# A minibinder against an M48 metallopeptidase

The target was an M48 family metallopeptidase from Eubacteriales, possibly a single domain of it. The site surrounded the family's zinc-binding HExxH motif, with basic side chains on either flank. All structures and binding outcomes here were computed by a prediction model, and none was measured.

Target sequence: MRSWEDKNSMKKFTETEIAELKKLAKKYIPGRVAYYAALIPVSYGRIAIRCQKTRWGSCSQKGNLNFNCLLMKLPPEIIDYVVVHELCHRLQMNHSRLFWAEVEKVLPDYKKRRKWLKEFRF

Starting binder, 63 residues: MKDVVDGKTPKELLALILEYQAVDYDEAVDDMIRDGKITEEQAKFIKENEEEFDELADEVLNQ

Structure prediction before any mutation:
């Protein structure tokens, strides 16, 4: 019980701040998705911006992508990592060695970005 | 959601999810399995109830 309250900084964002982060994300993230989707290459469906507390993104079986608006608080190279991560699910749905090989083809330094994100706290 | 899965409540599973900070639930459960924190049944339960865990987090953290 106490540990999740200690580790969760999401309570620090007001409704106004969330609304602004959603606007920024809707303006920024689709361009990064289009850029990387062409490089992999893969197709994708709709892009939605959410502010979930449990995950940074998702990719459905149909290729519909969701991204957390709080990504806009992170360095651009970390945003790109999450984008590439979700797009690579179009090729590999689980986190096998094949999945990470696809991520590495696009982002050779992905392990550094992944470590950064796992250690990040607001 | 079920009240208990292999000895943990959904709120206990949520606490682990929030601690792991993975990109998505599939990565989180893989990491938690690797670390011995959850069972395969608990991992399956999380993956089958992703939206419910999203909602549970909103309920708990918005209080």
């Amino acid at each position: 019980m106490r540990s999740w309250e200690d580790k969760n900084s999401m309570k620090k964002f007001t409704e106004t701040e969330i609304a602004e982060l959603k606007k920024l994300a809707k303006k920024y993230i689709p361009g990064r998705v289009a850029y990387y989707a062409a490089l992999i290459p893969v197709s994708y469906g709709r892009i939605a911006i959410r502010c979930q507390k449990t995950r940074w993104g998702s990719c459905s079986q149909k290729g519909n992508l969701n991204f957390n608006c709080l990504l806009m608080k992170l360095p651009p190279e970390i945003i790109d990592y999450v984008v590439v991560h979700e797009l690579c699910h179009r090729l590999q749905m689980n986190h096998s060695r094949l999945f990470w090989a696809e991520v590495e083809k696009v982002l050779p330094d992905y392990k550094k970005r992944r470590k950064w994100l796992k250690e990040f706290r607001f | 959601m079920k009240d208990v899965v292999d000895g943990k409540t959904p709120k206990e599973l949520l606490a682990l999810i929030l601690e792991y900070q993975a990109v998505d639930y599939d990565e989180a459960v893989d990491d938690m399995i690797r670390d011995g924190k959850i069972t395969e049944e608990q991992a399956k339960f999380i993956k089958e109830n992703e939206e419910e865990f999203d909602e549970l987090a909103d309920e708990v953290l918005n209080q």

The binder had four helices. The loop between helices 1 and 2 lay against the target's motif residues H85, E86 and H89, helix 2 faced target H95 and R114, and helix 4 ran past target K53, T54 and R55. Each trial mutated the incumbent, the best binder so far, and was compared with it.

## The loop at the histidine motif

Trial 1 made K11->I and D24->T, and predicted affinity worsened sharply. The model could no longer place the binder reliably. K11 had rested on target W4, while D24 had hydrogen-bonded to target H85 and H89. Threonine may have been a poor substitute for a carboxylate between histidines, but the two mutations were not separated.

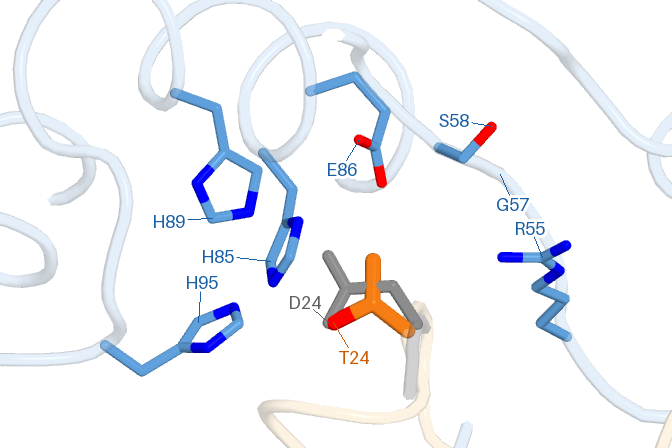
D24->T near target H85, E86 and H89, with the old side chain gray, the new one orange and target residues blue. These views use one predicted model apiece and draw its polar contacts as dashes; the text counts only contacts that most of the models share.

With Q21->R in trial 2, modelled binding improved greatly. The glutamine had packed against target K118 and hydrogen-bonded to the backbone of F120. Arginine gave up that bond, kept the packing and also lay against target R121, while binder Y20 gained a backbone hydrogen bond to K118. Arginines can stack despite their shared charge, which may have helped. This became the incumbent.

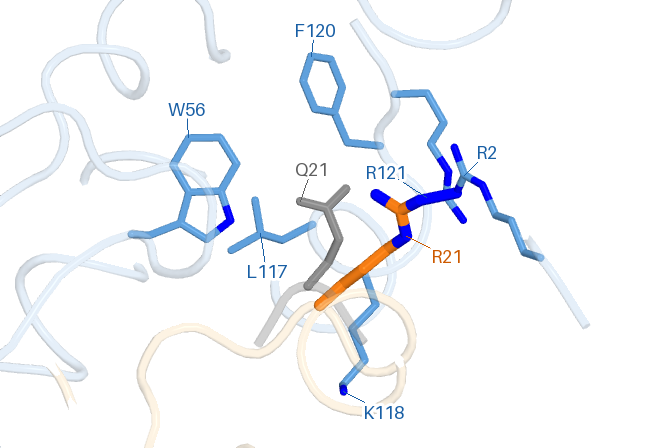
Q21->R with target K118, F120 and R121.

## Helix 2 and its neighbours

Trial 3 combined L14->E, E27->D, E50->A and F53->E, which appeared highly detrimental to predicted binding. No dependable complex emerged. Binder E27 had packed among target H85, H95 and W100 and formed a salt bridge with R114, and binder E50 had paired with target R55. A shortened acid and a deleted one put both bridges at risk. L14 and F53 had only grazed target T54, but charges there might have disturbed the binder's fold.

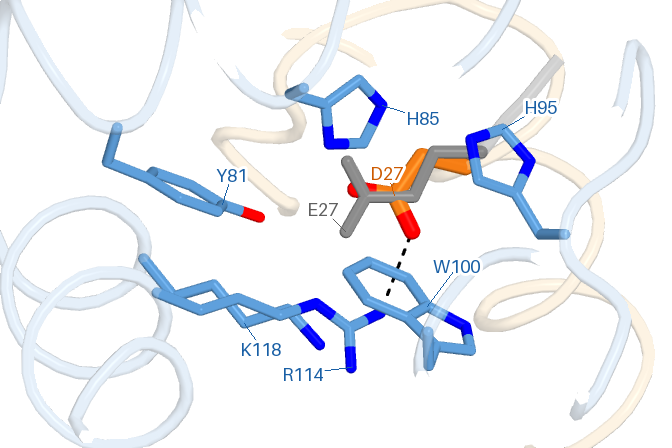
E27->D among target H85, H95, W100 and R114.

After Y20->D, V23->A, Y25->P and E27->Y in trial 4, computed binding moved far downward, and the binder's position was again uncertain. V23 had nestled against target Y81, V82 and H85, its backbone hydrogen-bonded to W56 and G57. Y25 had packed on target T54 and R55 and hydrogen-bonded to T54. Alanine and proline offered less surface, and the contacts of binder residues 20 and 27 were also at stake, so no single cause could be assigned.

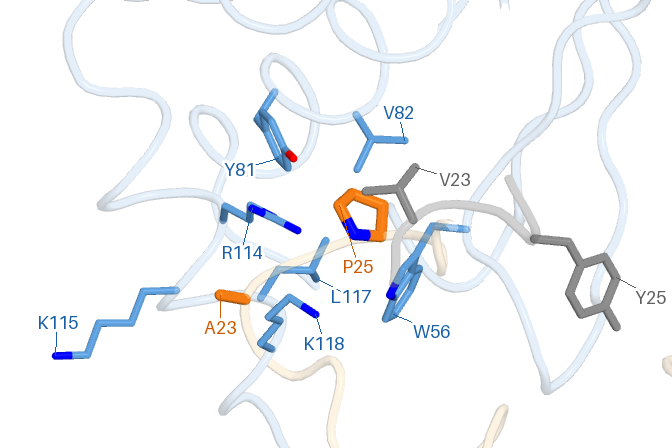
V23->A and Y25->P laid onto the earlier design's pose, with target W56, Y81 and V82.

Trial 5 introduced Y20->D, R21->Y, D30->N and E50->Q, and predicted affinity fell steeply. Residue 20 lost its backbone bond to target K118, N30 lost the aspartate's hydrogen bonds to target H95, and Q50 reduced the salt bridge with target R55 to a hydrogen bond. Y21 packed on target K7, K118 and R121 and hydrogen-bonded to R121, but any benefit was hidden.

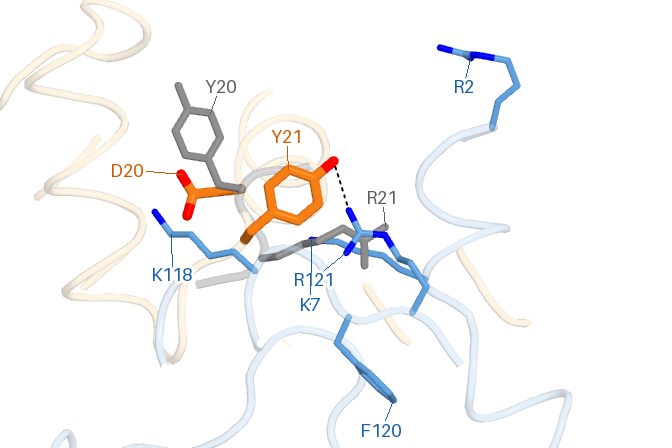
R21->Y and Y20->D with target K7, K118 and R121.

For E27->K with L61->I in trial 6, modelled binding deteriorated badly, leaving no trustworthy pose. The lysine would have put a positive charge beside target R114, a plausible source of repulsion. However, L61 had packed on target W4, M10 and K53, and the differently branched isoleucine could also have contributed.

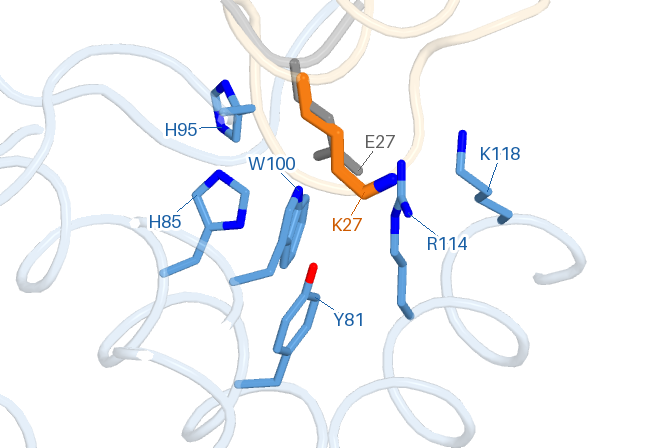
E27->K laid onto the earlier design's pose, near target H85, W100 and R114.

## Helix 4 and the K53–R55 loop

In trial 7, F53->L appeared inconsequential for predicted binding. The phenylalanine had only brushed target T54, and leucine made no lasting contact. Binder L61 gained packing on target E5, while binder D58 lost its salt bridge to target K53. The ring seemed dispensable, but the incumbent stayed.

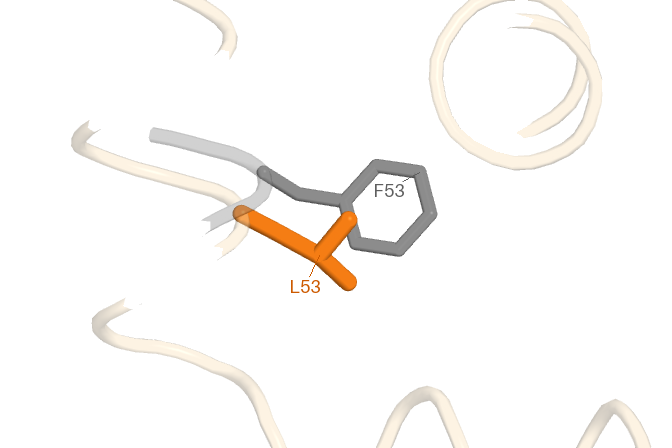
F53->L, with no target residue near enough to draw.

E50->L in trial 8 sent computed binding far downward. The salt bridge to target R55 dwindled to a glancing contact. Around target H85, binder D24 lost its hydrogen bond and binder E27 traded packing for one. As a lone mutation, this suggested that the charge at 50 mattered, consistent with the earlier alanine and glutamine variants.

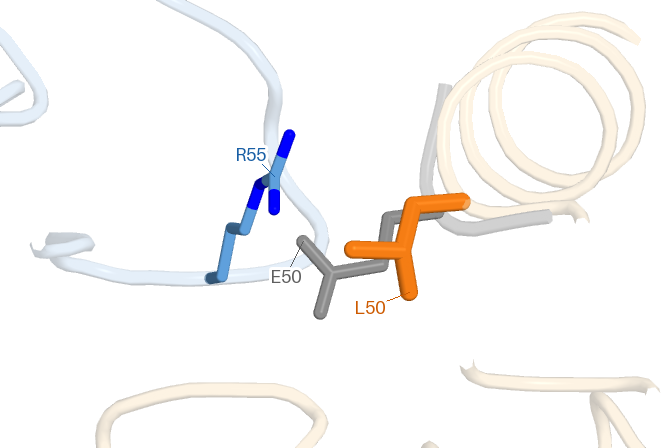
E50->L beside target R55.

## H95 and the basic C-terminal patch

Trial 9 made E27->N and D30->Q, and predicted affinity worsened markedly. N27 still touched target H85 and H95 but lost W100 and the R114 salt bridge, as might be expected of a shorter, neutral side chain. Q30 kept the bond to the H95 backbone but not to its ring. Binder D26 gained hydrogen bonds to H95, while binder Y20 let go of target K118.

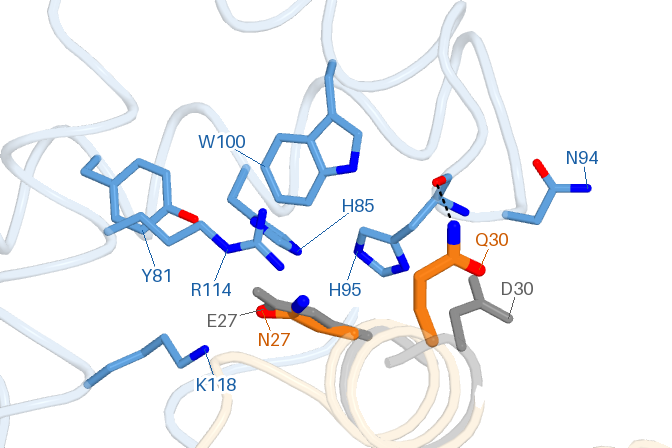
E27->N and D30->Q with target H85, H95, W100 and R114.

With Y20->V and D31->E in trial 10, modelled binding improved. V20 retained the backbone hydrogen bond to target K118, and E31 retained the salt bridges to target R114 and K118. The longer acid may have reached them more comfortably, but the unchanged contacts did not explain the gain or apportion it. Both mutations were carried forward.

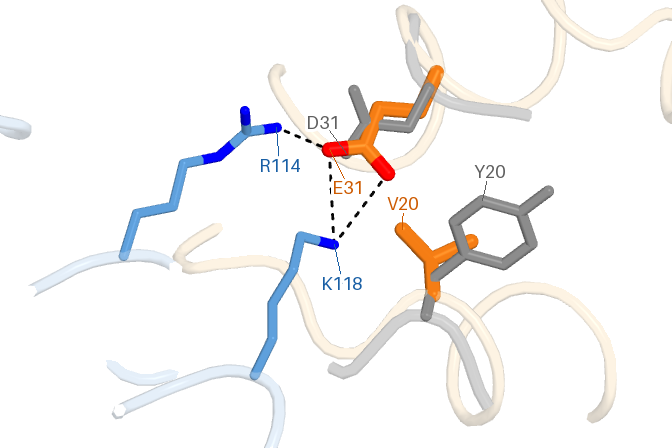
D31->E and Y20->V with target R114 and K118.

Trial 11, the reversion R21->Q, appeared detrimental to predicted binding. Glutamine still packed on target K118 and R121 and avoided the like-charge pairing, while binder D24 lost its packing on target E86. The preference for arginine agreed with trial 2, though the contacts gave no clear reason for it.

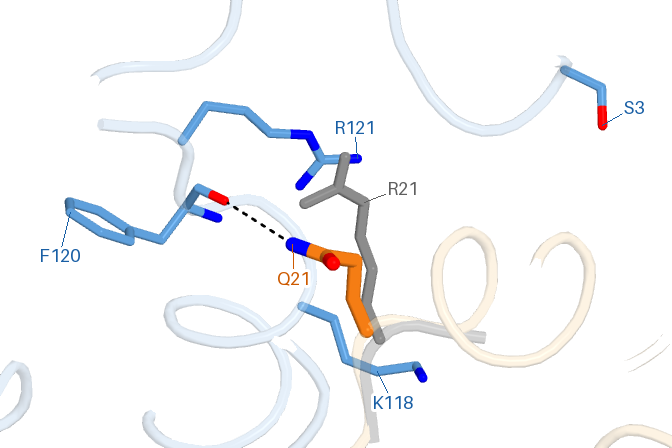
R21->Q with target K118, F120 and R121.

After K47->L in trial 12, computed binding moved neither up nor down appreciably. Neither side chain at this helix 3 position engaged the target consistently, and the mutation was not adopted.

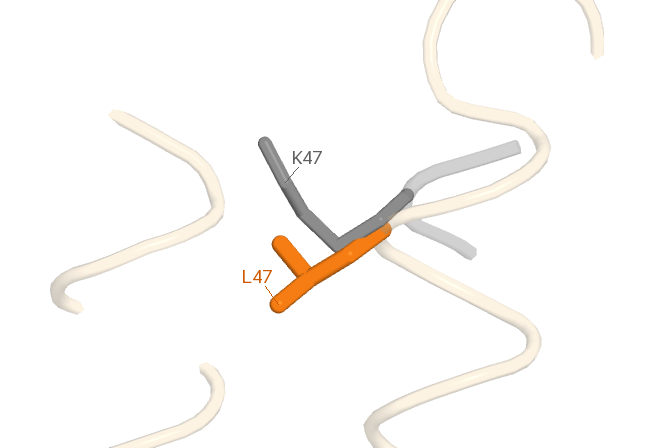
K47->L, with no target residue within drawing range.

Trial 13 paired D26->S with D30->S, and predicted affinity was about maintained. D26 had only skimmed target H89 and H95, whereas S26 hydrogen-bonded to H95. S30 largely gave up the aspartate's bond and packing with that histidine. One bond may simply have replaced the other, and the incumbent remained.

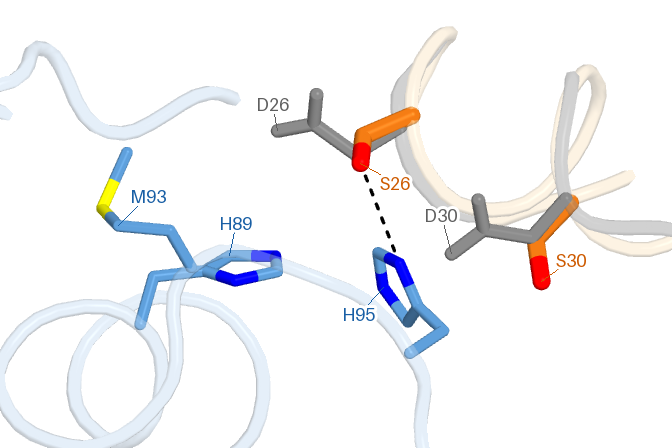
D26->S and D30->S near target H89, M93 and H95.

## The central loop and its flanks

For A22->Y in trial 14, modelled binding deteriorated severely. Alanine had lightly touched target T54, W56 and K118. Tyrosine made only marginal contact with T54, R55 and W56, and binder V20 lost its backbone bond to K118. The bulky ring may have displaced the loop without finding a pocket.

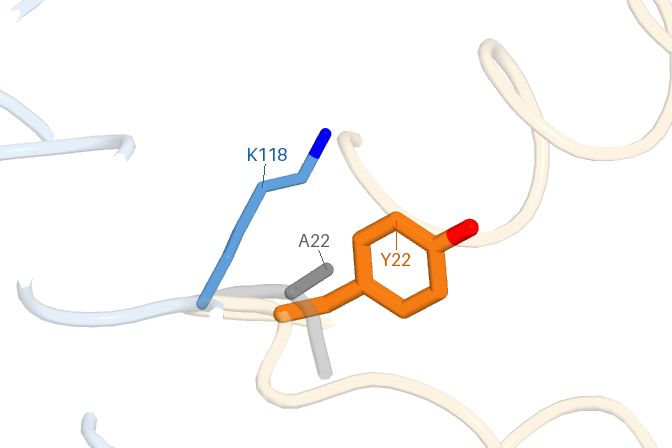
A22->Y near target K118.

In trial 15, R21->D with A22->N appeared very damaging to predicted binding, and no convincing pose remained. Aspartate might seem a natural partner for target K118 and R121, but it lacked arginine's long packing surface. Asparagine also enlarged position 22, so either mutation could have been responsible.

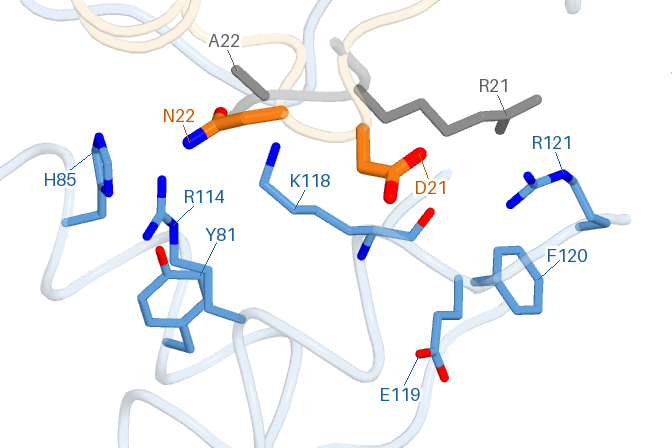
R21->D and A22->N laid onto the earlier design's pose, with target K118, F120 and R121.

After E19->R and E27->M in trial 16, computed binding dropped a long way. Position 19 made no stable contact before or after. M27 packed on target H95, W100 and R114 but could not form the salt bridge, and binder R21 and V23 lost packing on target K118 and V82 respectively. Hydrophobic bulk probably could not replace the charge, although M27 was not tested alone.

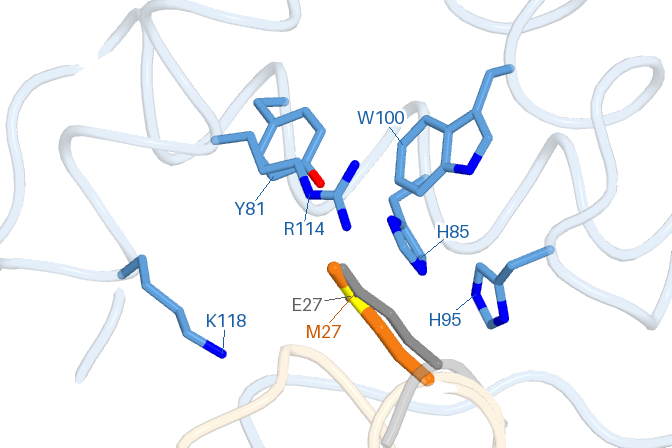
E27->M among target H95, W100 and R114.

Trial 17 combined D26->S, D30->S, K47->L and N62->S, and predicted affinity improved. S26 hydrogen-bonded to target H95 and the M93 backbone, while S30 loosened its hold on H95. L47 stayed clear of the target, and S62, like the asparagine, only grazed target K12. Binder R21 gained a bond to the target F120 backbone, and binder L61 packed on target E5. The first three mutations had been neutral earlier, but N62->S was never isolated and could not take the credit. All four were kept.

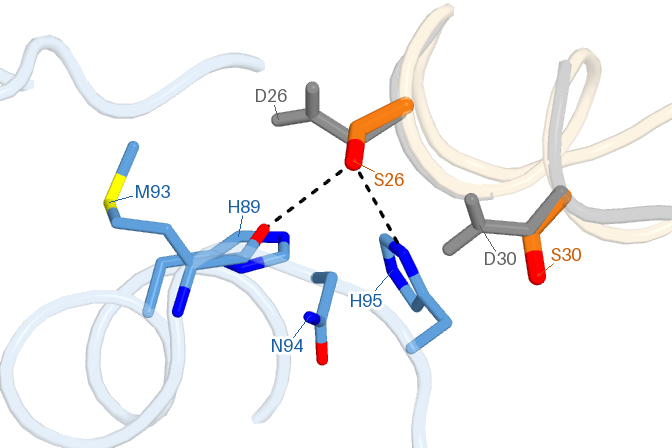
D26->S and D30->S with target H89, M93, N94 and H95.

## What the target wants

The trial 17 design was the best overall, with a confidently modelled interface and far better predicted binding than the start. It carried Y20->V, Q21->R, D26->S, D30->S, D31->E, K47->L and N62->S.

Final sequence: MKDVVDGKTPKELLALILEVRAVDYSEAVSEMIRDGKITEEQAKFILENEEEFDELADEVLSQ

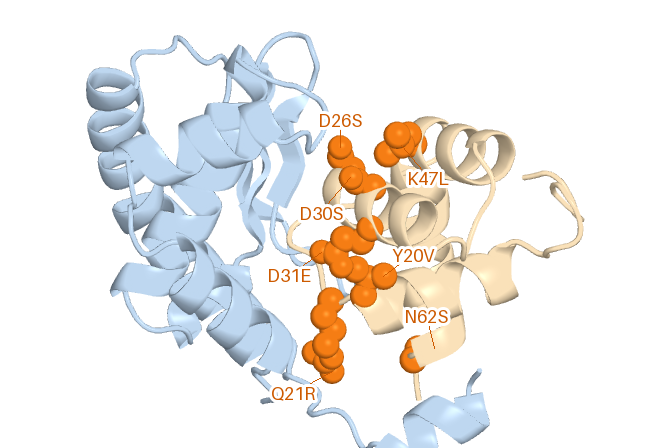
The final complex, with the target pale blue, the binder pale orange and side chains that differ from the start as orange spheres.

The predictions favored a closely fitted central loop flanked by acids. Single mutations supported arginine at binder position 21 against target K118 and R121, a small residue at 22, and glutamate at 50 opposite target R55. Every replacement of binder E27 fared badly, though always alongside other mutations, suggesting a need for both length and negative charge to reach target R114.

On less direct evidence, the model favored binder V23 against target Y81 and V82, D24 at the motif histidines, Y25 on target T54 and R55, and a hydrogen-bonding side chain at 26 or 30 for target H95. Binder E31, D54 and D58 supplied further salt bridges. Positions 47 and 53 tolerated leucine. The changes to avoid, by these predictions, were bulk at 22, shorter side chains at 21, and removal of the charges facing target R55 and R114.